# Tuning a minibinder against a plant Alba-like protein

The target is a DNA/RNA-binding protein Alba-like domain-containing protein from Viridiplantae.

Target sequence: MAQEPEKVAAEQGANAAGESGDKKDEHAARIQVSLGKKPLFFYVNLAKKLMQQHGEVQLSALGFAMSNMVSVAEILKKEKLAVEKRLTTSIDTLSDQGRPRPVRKPKMEIVLVKSDTFDEIMAAEKAAADKAAAEEAAKEGADKKAADGAAKAES

Starting binder: SEREREALEIIRQFLFALLKAIREVRRSGASSPASRSIEAALIRQAEEWVEIYLEAMREEARQ

Here is the predicted structure of the unmutated complex.
Amino acid sequence: MAQEPEKVAAEQGANAAGESGDKKDEHAARIQVSLGKKPLFFYVNLAKKLMQQHGEVQLSALGFAMSNMVSVAEILKKEKLAVEKRLTTSIDTLSDQGRPRPVRKPKMEIVLVKSDTFDEIMAAEKAAADKAAAEEAAKEGADKKAADGAAKAES
Amino acid sequence: SEREREALEIIRQFLFALLKAIREVRRSGASSPASRSIEAALIRQAEEWVEIYLEAMREEARQ
Repeated sequence: MAQEPEKVAAEQGANAAGESGDKKDEHAARIQVSLGKKPLFFYVNLAKKLMQQHGEVQLSALGFAMSNMVSVAEILKKEKLAVEKRLTTSIDTLSDQGRPRPVRKPKMEIVLVKSDTFDEIMAAEKAAADKAAAEEAAKEGADKKAADGAAKAES
Repeated sequence: SEREREALEIIRQFLFALLKAIREVRRSGASSPASRSIEAALIRQAEEWVEIYLEAMREEARQ
């Protein structure tokens, strides 16, 4: 749960994710991948959401976070959800409020676009999730009735 | 100069981060065609930054 403060303090990756609650059209969905405590699948799931709504997502990482960003991109490509469109590197110049001198940090960005199979795979995942949720609800109801009527669902 | 050394240090750390990313793709994606695409892009970026680093070193040496 400490990800949000670190995300706010670290390069505004949370800023893109927070803004992406709406998935704005012009800004291109952006995710700052950090070395923080967040698991890789946090970024994977966020990227899937942004690609679904915008058609693409831009991952960015500073310094050693590049390895985590590449792992996120690799997972998405191995699941056949994304294709890389562009990978760029640069030295980013940051201006801190409390200092007169700008800070330079190495930066990598990768643009991922929806694969040809993205919509199909996401629809299948949603259908499976909906079916599992319905089965769970049915089991929960049957378990309660079994407690009341002593009848148990047998199949 | 000290600023030129600082710039070289940042580029060097960048190259290490790129190399670590390449090793990670190779380790986790092995023979996957999708992973090879990312690996190829990372290698191209690393080659470009090596050239940038070498040019920066030549410029520092001329000082």

All structures and binding effects here come from computation, and none has been measured.

## The binder's two helices

Trial 1 tests S37P in helix 2, and the prediction is no gain, no loss against the incumbent, the best design so far, which here is the starting binder. Neither version settles into a reliable pose, so there are no contacts to interpret.

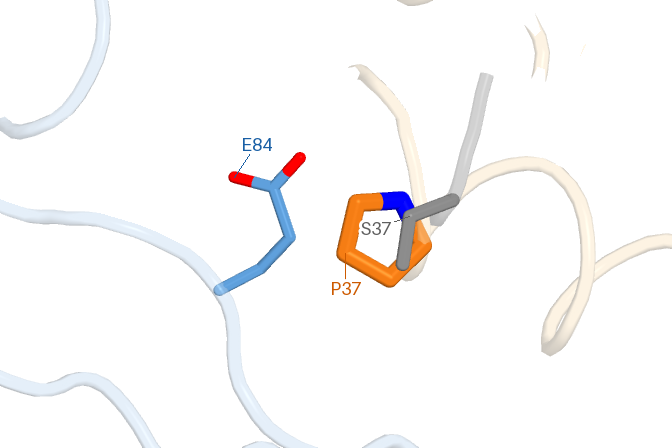
S37P near target E84, with the old binder laid onto the new pose; close-ups show the old side chain gray, the new one orange and target residues blue. Here and below, any dashes link polar atoms that lie close in one sampled model; the discussion ignores those that don't recur across predictions.

In trial 2, L18E with S28Q, both in helix 1, is likely neutral for predicted binding. A pose does emerge: E18 rests against target M66, while Q28 packs against target E74 and hydrogen-bonds with target K78. These contacts bring no clear advantage, so the incumbent stays.

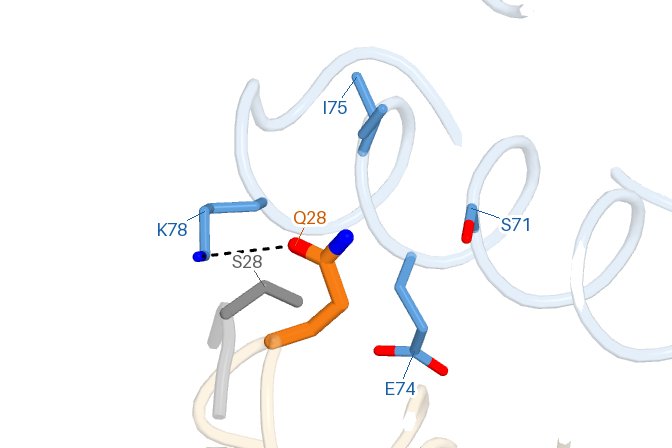
S28Q with target S71, E74, I75 and K78.

The binder carrying A34S in helix 2, trial 3, matches the incumbent in predicted binding. S34 lies against target K77 and forms a backbone hydrogen bond with it, a kind of bond that need not involve the new hydroxyl. Alanine stays.

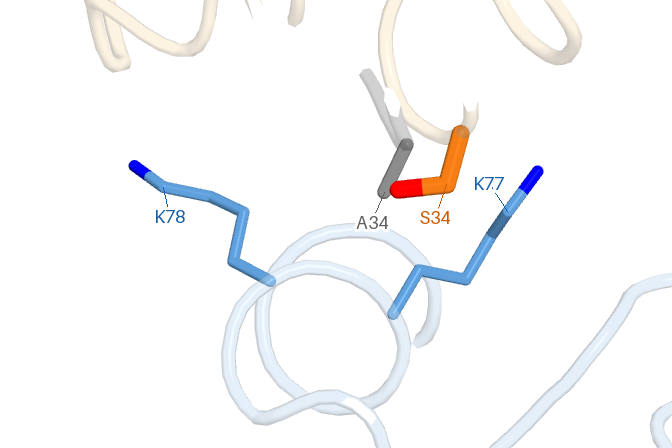
A34S with target K77 and K78.

In trial 4, A17E in helix 1 and I38V in helix 2 make a poorer predicted binder. One adds a charge and the other shortens a hydrophobic side chain, but with no dependable pose before or after, the cause is unclear.

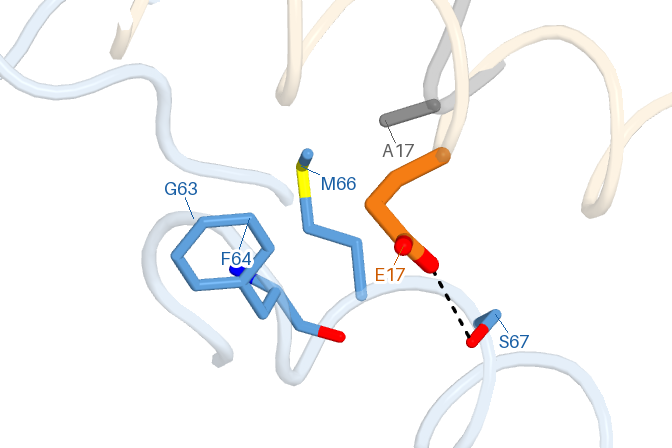
A17E with target G63, F64, M66 and S67.

The S35T variant in trial 5 is a predicted tie and is not kept. T35, in helix 2, packs against and hydrogen-bonds to target E74. Serine also has a hydroxyl to offer that carboxylate, so the extra methyl may add little.

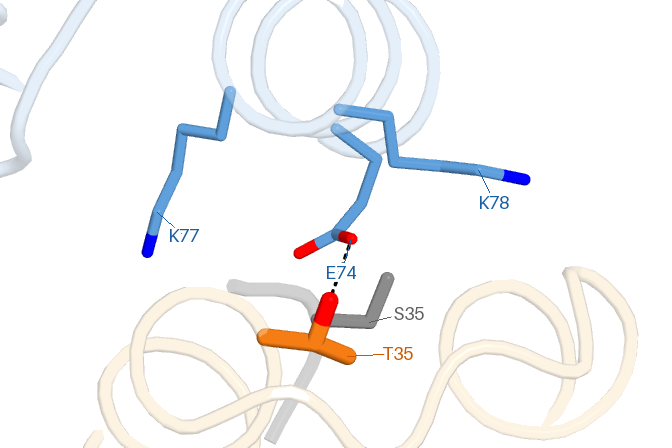
S35T with target E74, K77 and K78.

Trial 6, R3L with F14H in helix 1, is likely detrimental to predicted binding. It removes a positive charge and makes an aromatic side chain more polar. The placement remains uncertain, and neither change can be singled out.

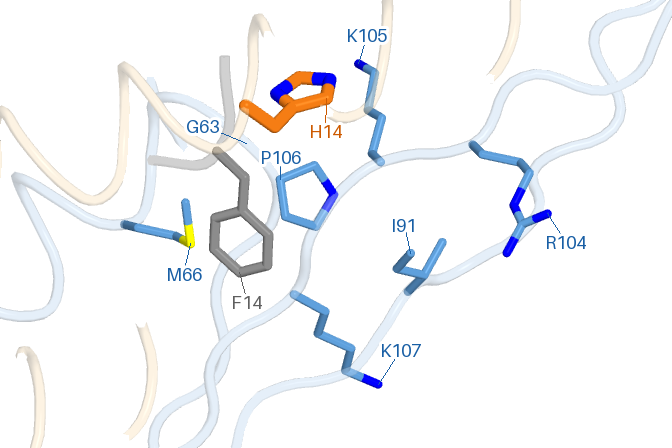
F14H with target M66, I91, P106 and nearby residues.

The binder carrying I10M and V25I in helix 1, trial 7, is predicted to underperform the incumbent. Both positions stay hydrophobic while changing shape, and without a trustworthy pose the loss goes unexplained.

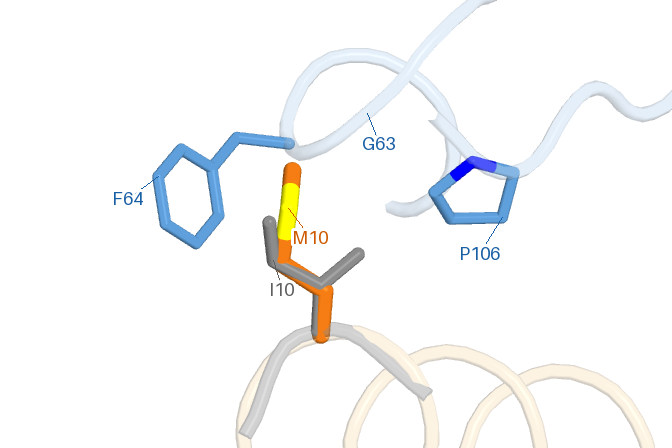
I10M with target G63, F64 and P106, the old binder laid onto the new pose.

In trial 8, F14S, A17V and A34Q together weaken predicted binding. Again no reliable pose forms. Both trials that make binder position 14 polar have lost, which hints at a need for hydrophobic bulk there, though each includes other changes.

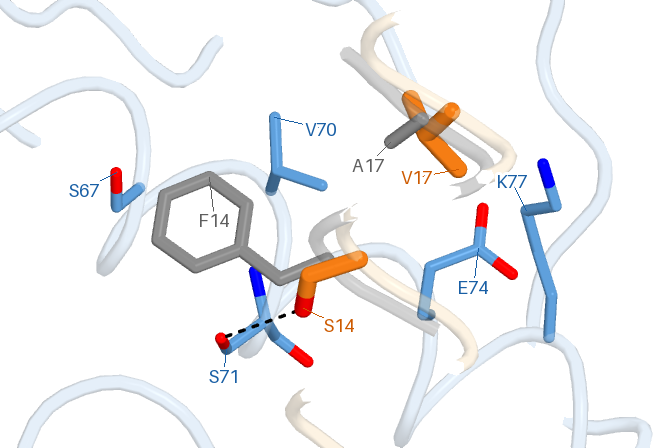
F14S and A17V with target S67, V70, S71, E74 and K77, the old binder laid onto the new pose.

## Around target S71 and E74

The S28R variant in trial 9 is a keeper, predicted to bind better, and becomes the incumbent. Where the serine version has no settled pose, R28 hydrogen-bonds to target S71 and forms a salt bridge with target E74. Arginine's reach and multiple hydrogen-bond donors plausibly let it anchor the end of helix 1 on this target helix.

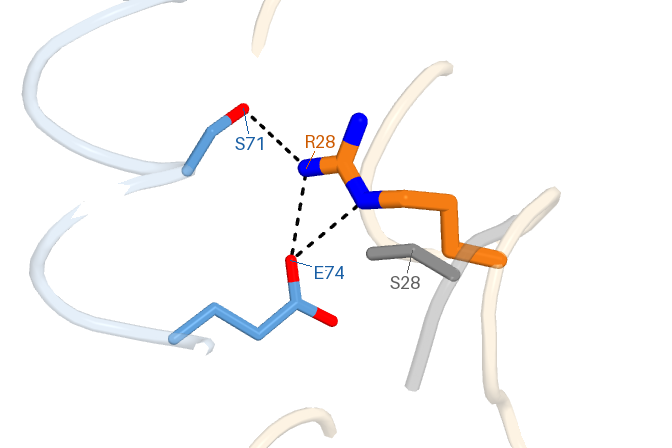
S28R with target S71 and E74.

Trial 10, A7L with I38L, is likely beneficial for predicted binding, and both are carried forward. In helix 1, A7 grazes target R104, and L7 only brushes that residue and target I91. In helix 2, I38 packs against target A73, E74 and K77, whereas L38 keeps just E74.

The gain may come from a shift in seating: binder A17 now meets target M66, and binder E24 packs against target V70 and hydrogen-bonds to target S71. Binder A34 and S37 lose contacts with target K78 and K77, respectively. The R28 salt bridge goes too, so it appears dispensable.

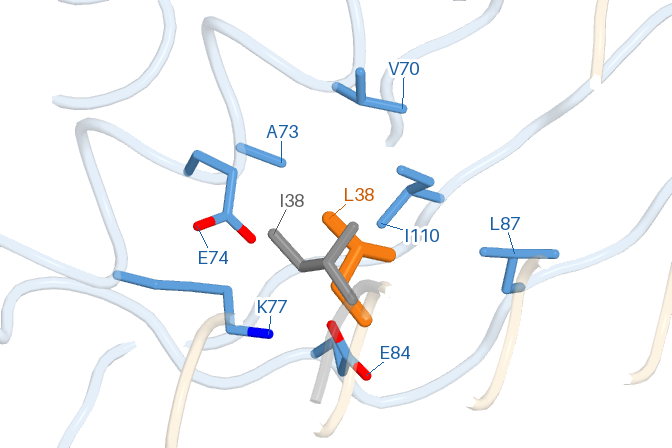
I38L with target A73, E74, K77 and nearby residues.

The binder carrying R28K, trial 11, falls short of the incumbent in predicted binding. R28 packs against target S71 and E74, hydrogen-bonds to S71 and has a backbone hydrogen bond with target K78. K28 merely skims target L40, E74 and K78, and binder F14, A17 and K20 lose contacts further along the helix. Since the charge is unchanged, arginine's broad, flat guanidinium group is probably what matters.

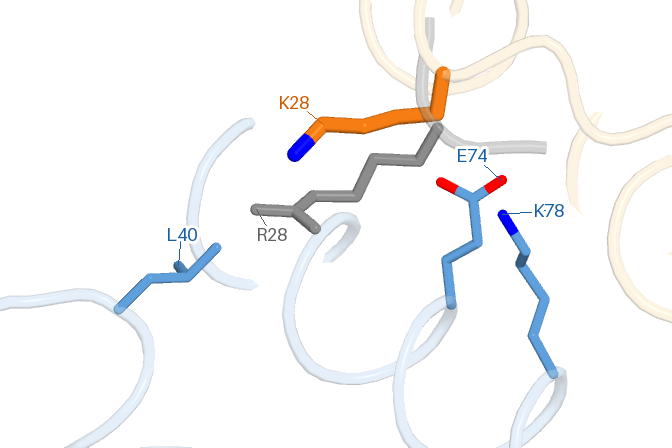
R28K with target L40, E74 and K78, the old binder laid onto the new pose.

## Along target G63 to V70

In trial 12, A17S with A41F gives an equivalent predicted binder, and neither is kept. A17 packs against target F64 and M66; S17 keeps M66, trades F64 for target G63 and hydrogen-bonds to the G63 backbone. In helix 2, A41 hardly reaches target L87, while F41 covers target L87, T88, T89 and M108.

Binder L38 also gains contacts, but binder F14, R28 and L42 each lose one. The big ring may be redistributing the packing more than improving it.

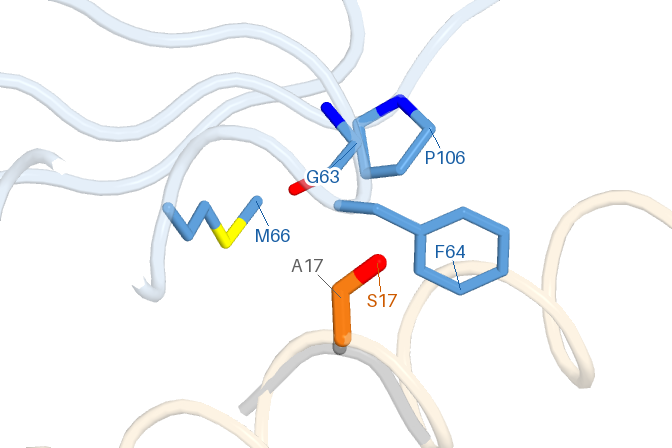
A17S with target G63, F64, M66 and P106.

The E24Q and V25Y variant in trial 13 is one to drop, predicted to bind far worse. E24 packs against target V70 and hydrogen-bonds to target S71, but Q24 is left with glancing contact to target S67 and S71. Y25 touches target V70 and E74, as V25 does.

Binder R28 regains its salt bridge with target E74 but loses its bond to S71, and binder F14 and K20 lose packing. Either removing the carboxylate or wedging in a tyrosine could unseat helix 1; this trial cannot separate them.

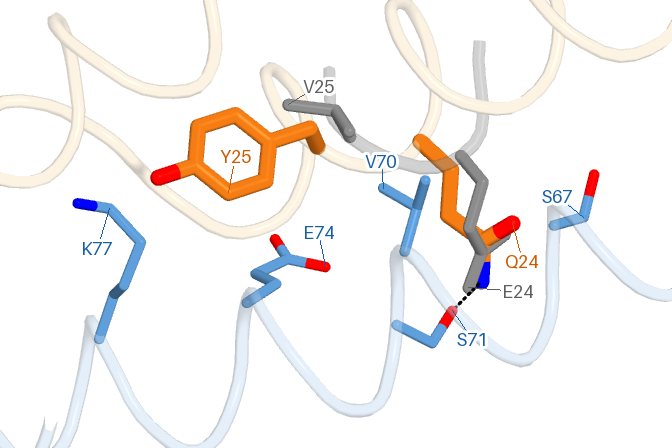
E24Q and V25Y with target S67, V70, S71, E74 and K77.

## The target's strands and adjoining residues

Trial 14, combining I10V, Q13E and K20M in helix 1, is likely beneficial for predicted binding and supplies the new incumbent. V10 keeps isoleucine's packing against target I91 and R104, and M20 keeps lysine's against target F64. Q13 has no consistent partner, whereas E13 forms a salt bridge with target K105 and packs against target P106. An acid suits this basic stretch and is the most visible explanation, but the credit belongs to the three together.

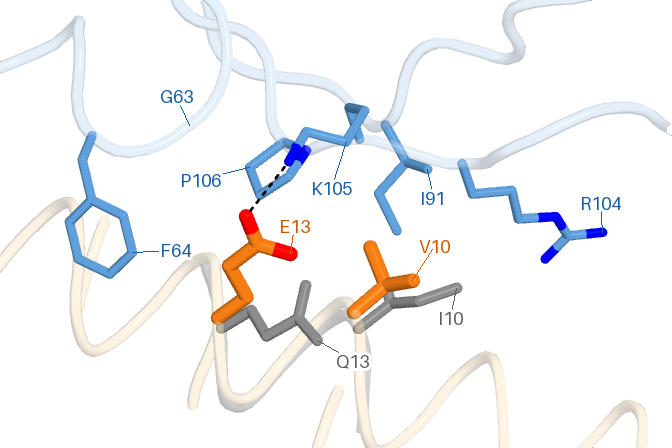
I10V and Q13E with target I91, R104, K105, P106 and nearby residues.

The binder carrying F14M, trial 15, is predicted to outperform the incumbent and replaces it. F14 packs against target M66, T89, S90, I91 and P106, while M14 retains only T89, S90 and P106. A close approach between binder R3 and target R104, both positive, also disappears. Flexible methionine may let the helix sit more comfortably while keeping the hydrophobic character that histidine and serine would give up.

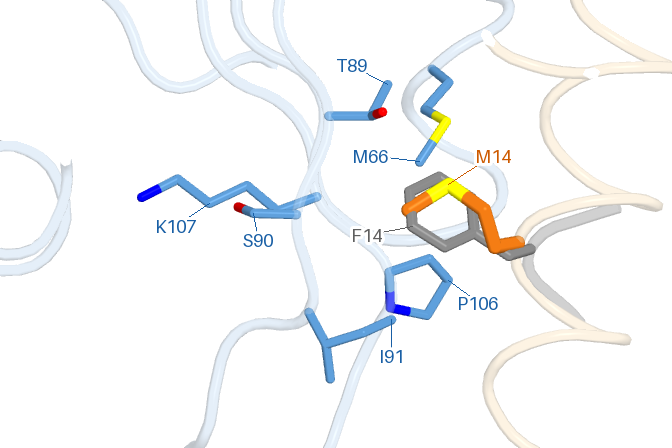
F14M with target M66, T89, S90, I91, P106 and K107.

In trial 16, Q45R in helix 2 leaves predicted binding about the same, so glutamine stays. Both side chains lie against target L87 and T89, but only Q45 hydrogen-bonds to T89. The shared packing may matter more than that bond.

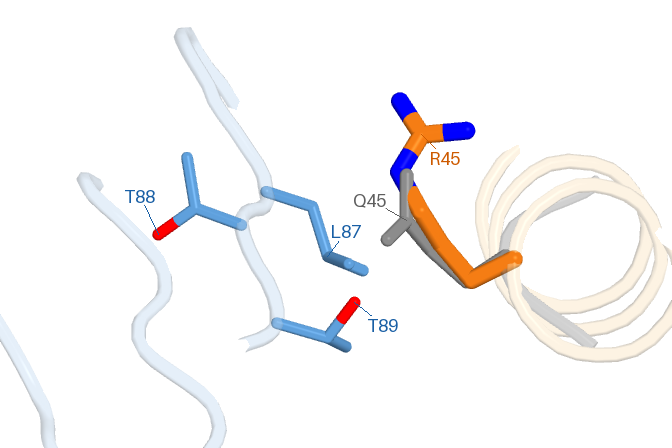
Q45R with target L87, T88 and T89.

The A17S variant in trial 17 brings no predicted gain or loss and is set aside. A17 packs against target M66, and S17 keeps that contact and adds target G63. Tested alone, serine supports the idea that either small side chain fits here.

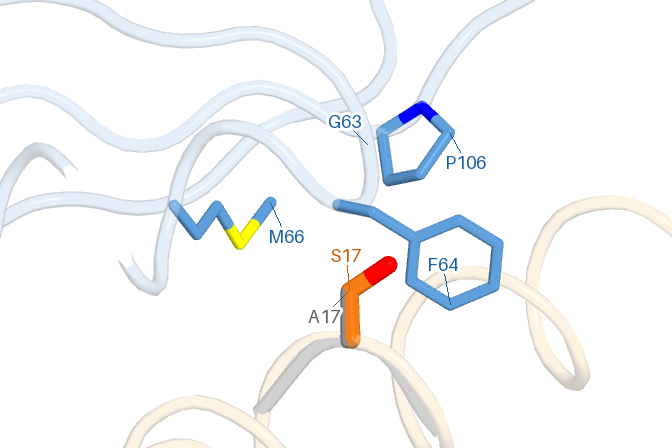
A17S with target G63, F64, M66 and P106.

## The whole interface

The best design comes from trial 15 and carries A7L, I10V, Q13E, F14M, K20M, S28R and I38L. It is predicted to bind far better than the starting binder, with a confidently modelled interface.

Final binder: SERERELLEVIREMLFALLMAIREVRRRGASSPASRSLEAALIRQAEEWVEIYLEAMREEARQ

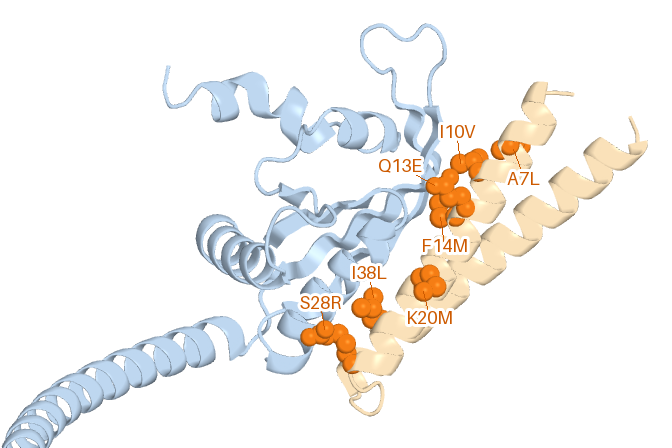
The final complex, target pale blue and binder pale orange, with side chains that differ from the start as orange spheres.

The predictions favor a helix 1 that begins with acids facing the target's basic stretch: binder E6 pairs with target R101, and binder E13 with target K105. Moderate hydrophobic side chains suit the neighboring strands, with V10 against target I91 and M14 against target T89, S90 and P106. Binder F16 covers target F64, and the small A17 and A21 sit against target M66 and V70. At the far end, the favored set is E24 bonding to target S71, a compact V25 against target V70 and E74, and R28 packing against target S71 and I75.

On helix 2, the model places binder A34 against target K77 and uses the hydroxyls of S35 and S37 to bond with target E74 and E84. Binder L38 packs against those same acids, L42 covers target V70, L87 and M108, and Q45 and W49 both pack against and hydrogen-bond to target T89. These roles, like those of E6, F16 and A21, rest mostly on the modelled structure.

The predictions argue against lysine at binder position 28, strongly against E24Q combined with V25Y, and tentatively against polar residues at position 14. They also discourage chasing contacts for their own sake: F41 adds packing in a variant that only ties, while M14 touches less of the target than phenylalanine and is predicted to bind better.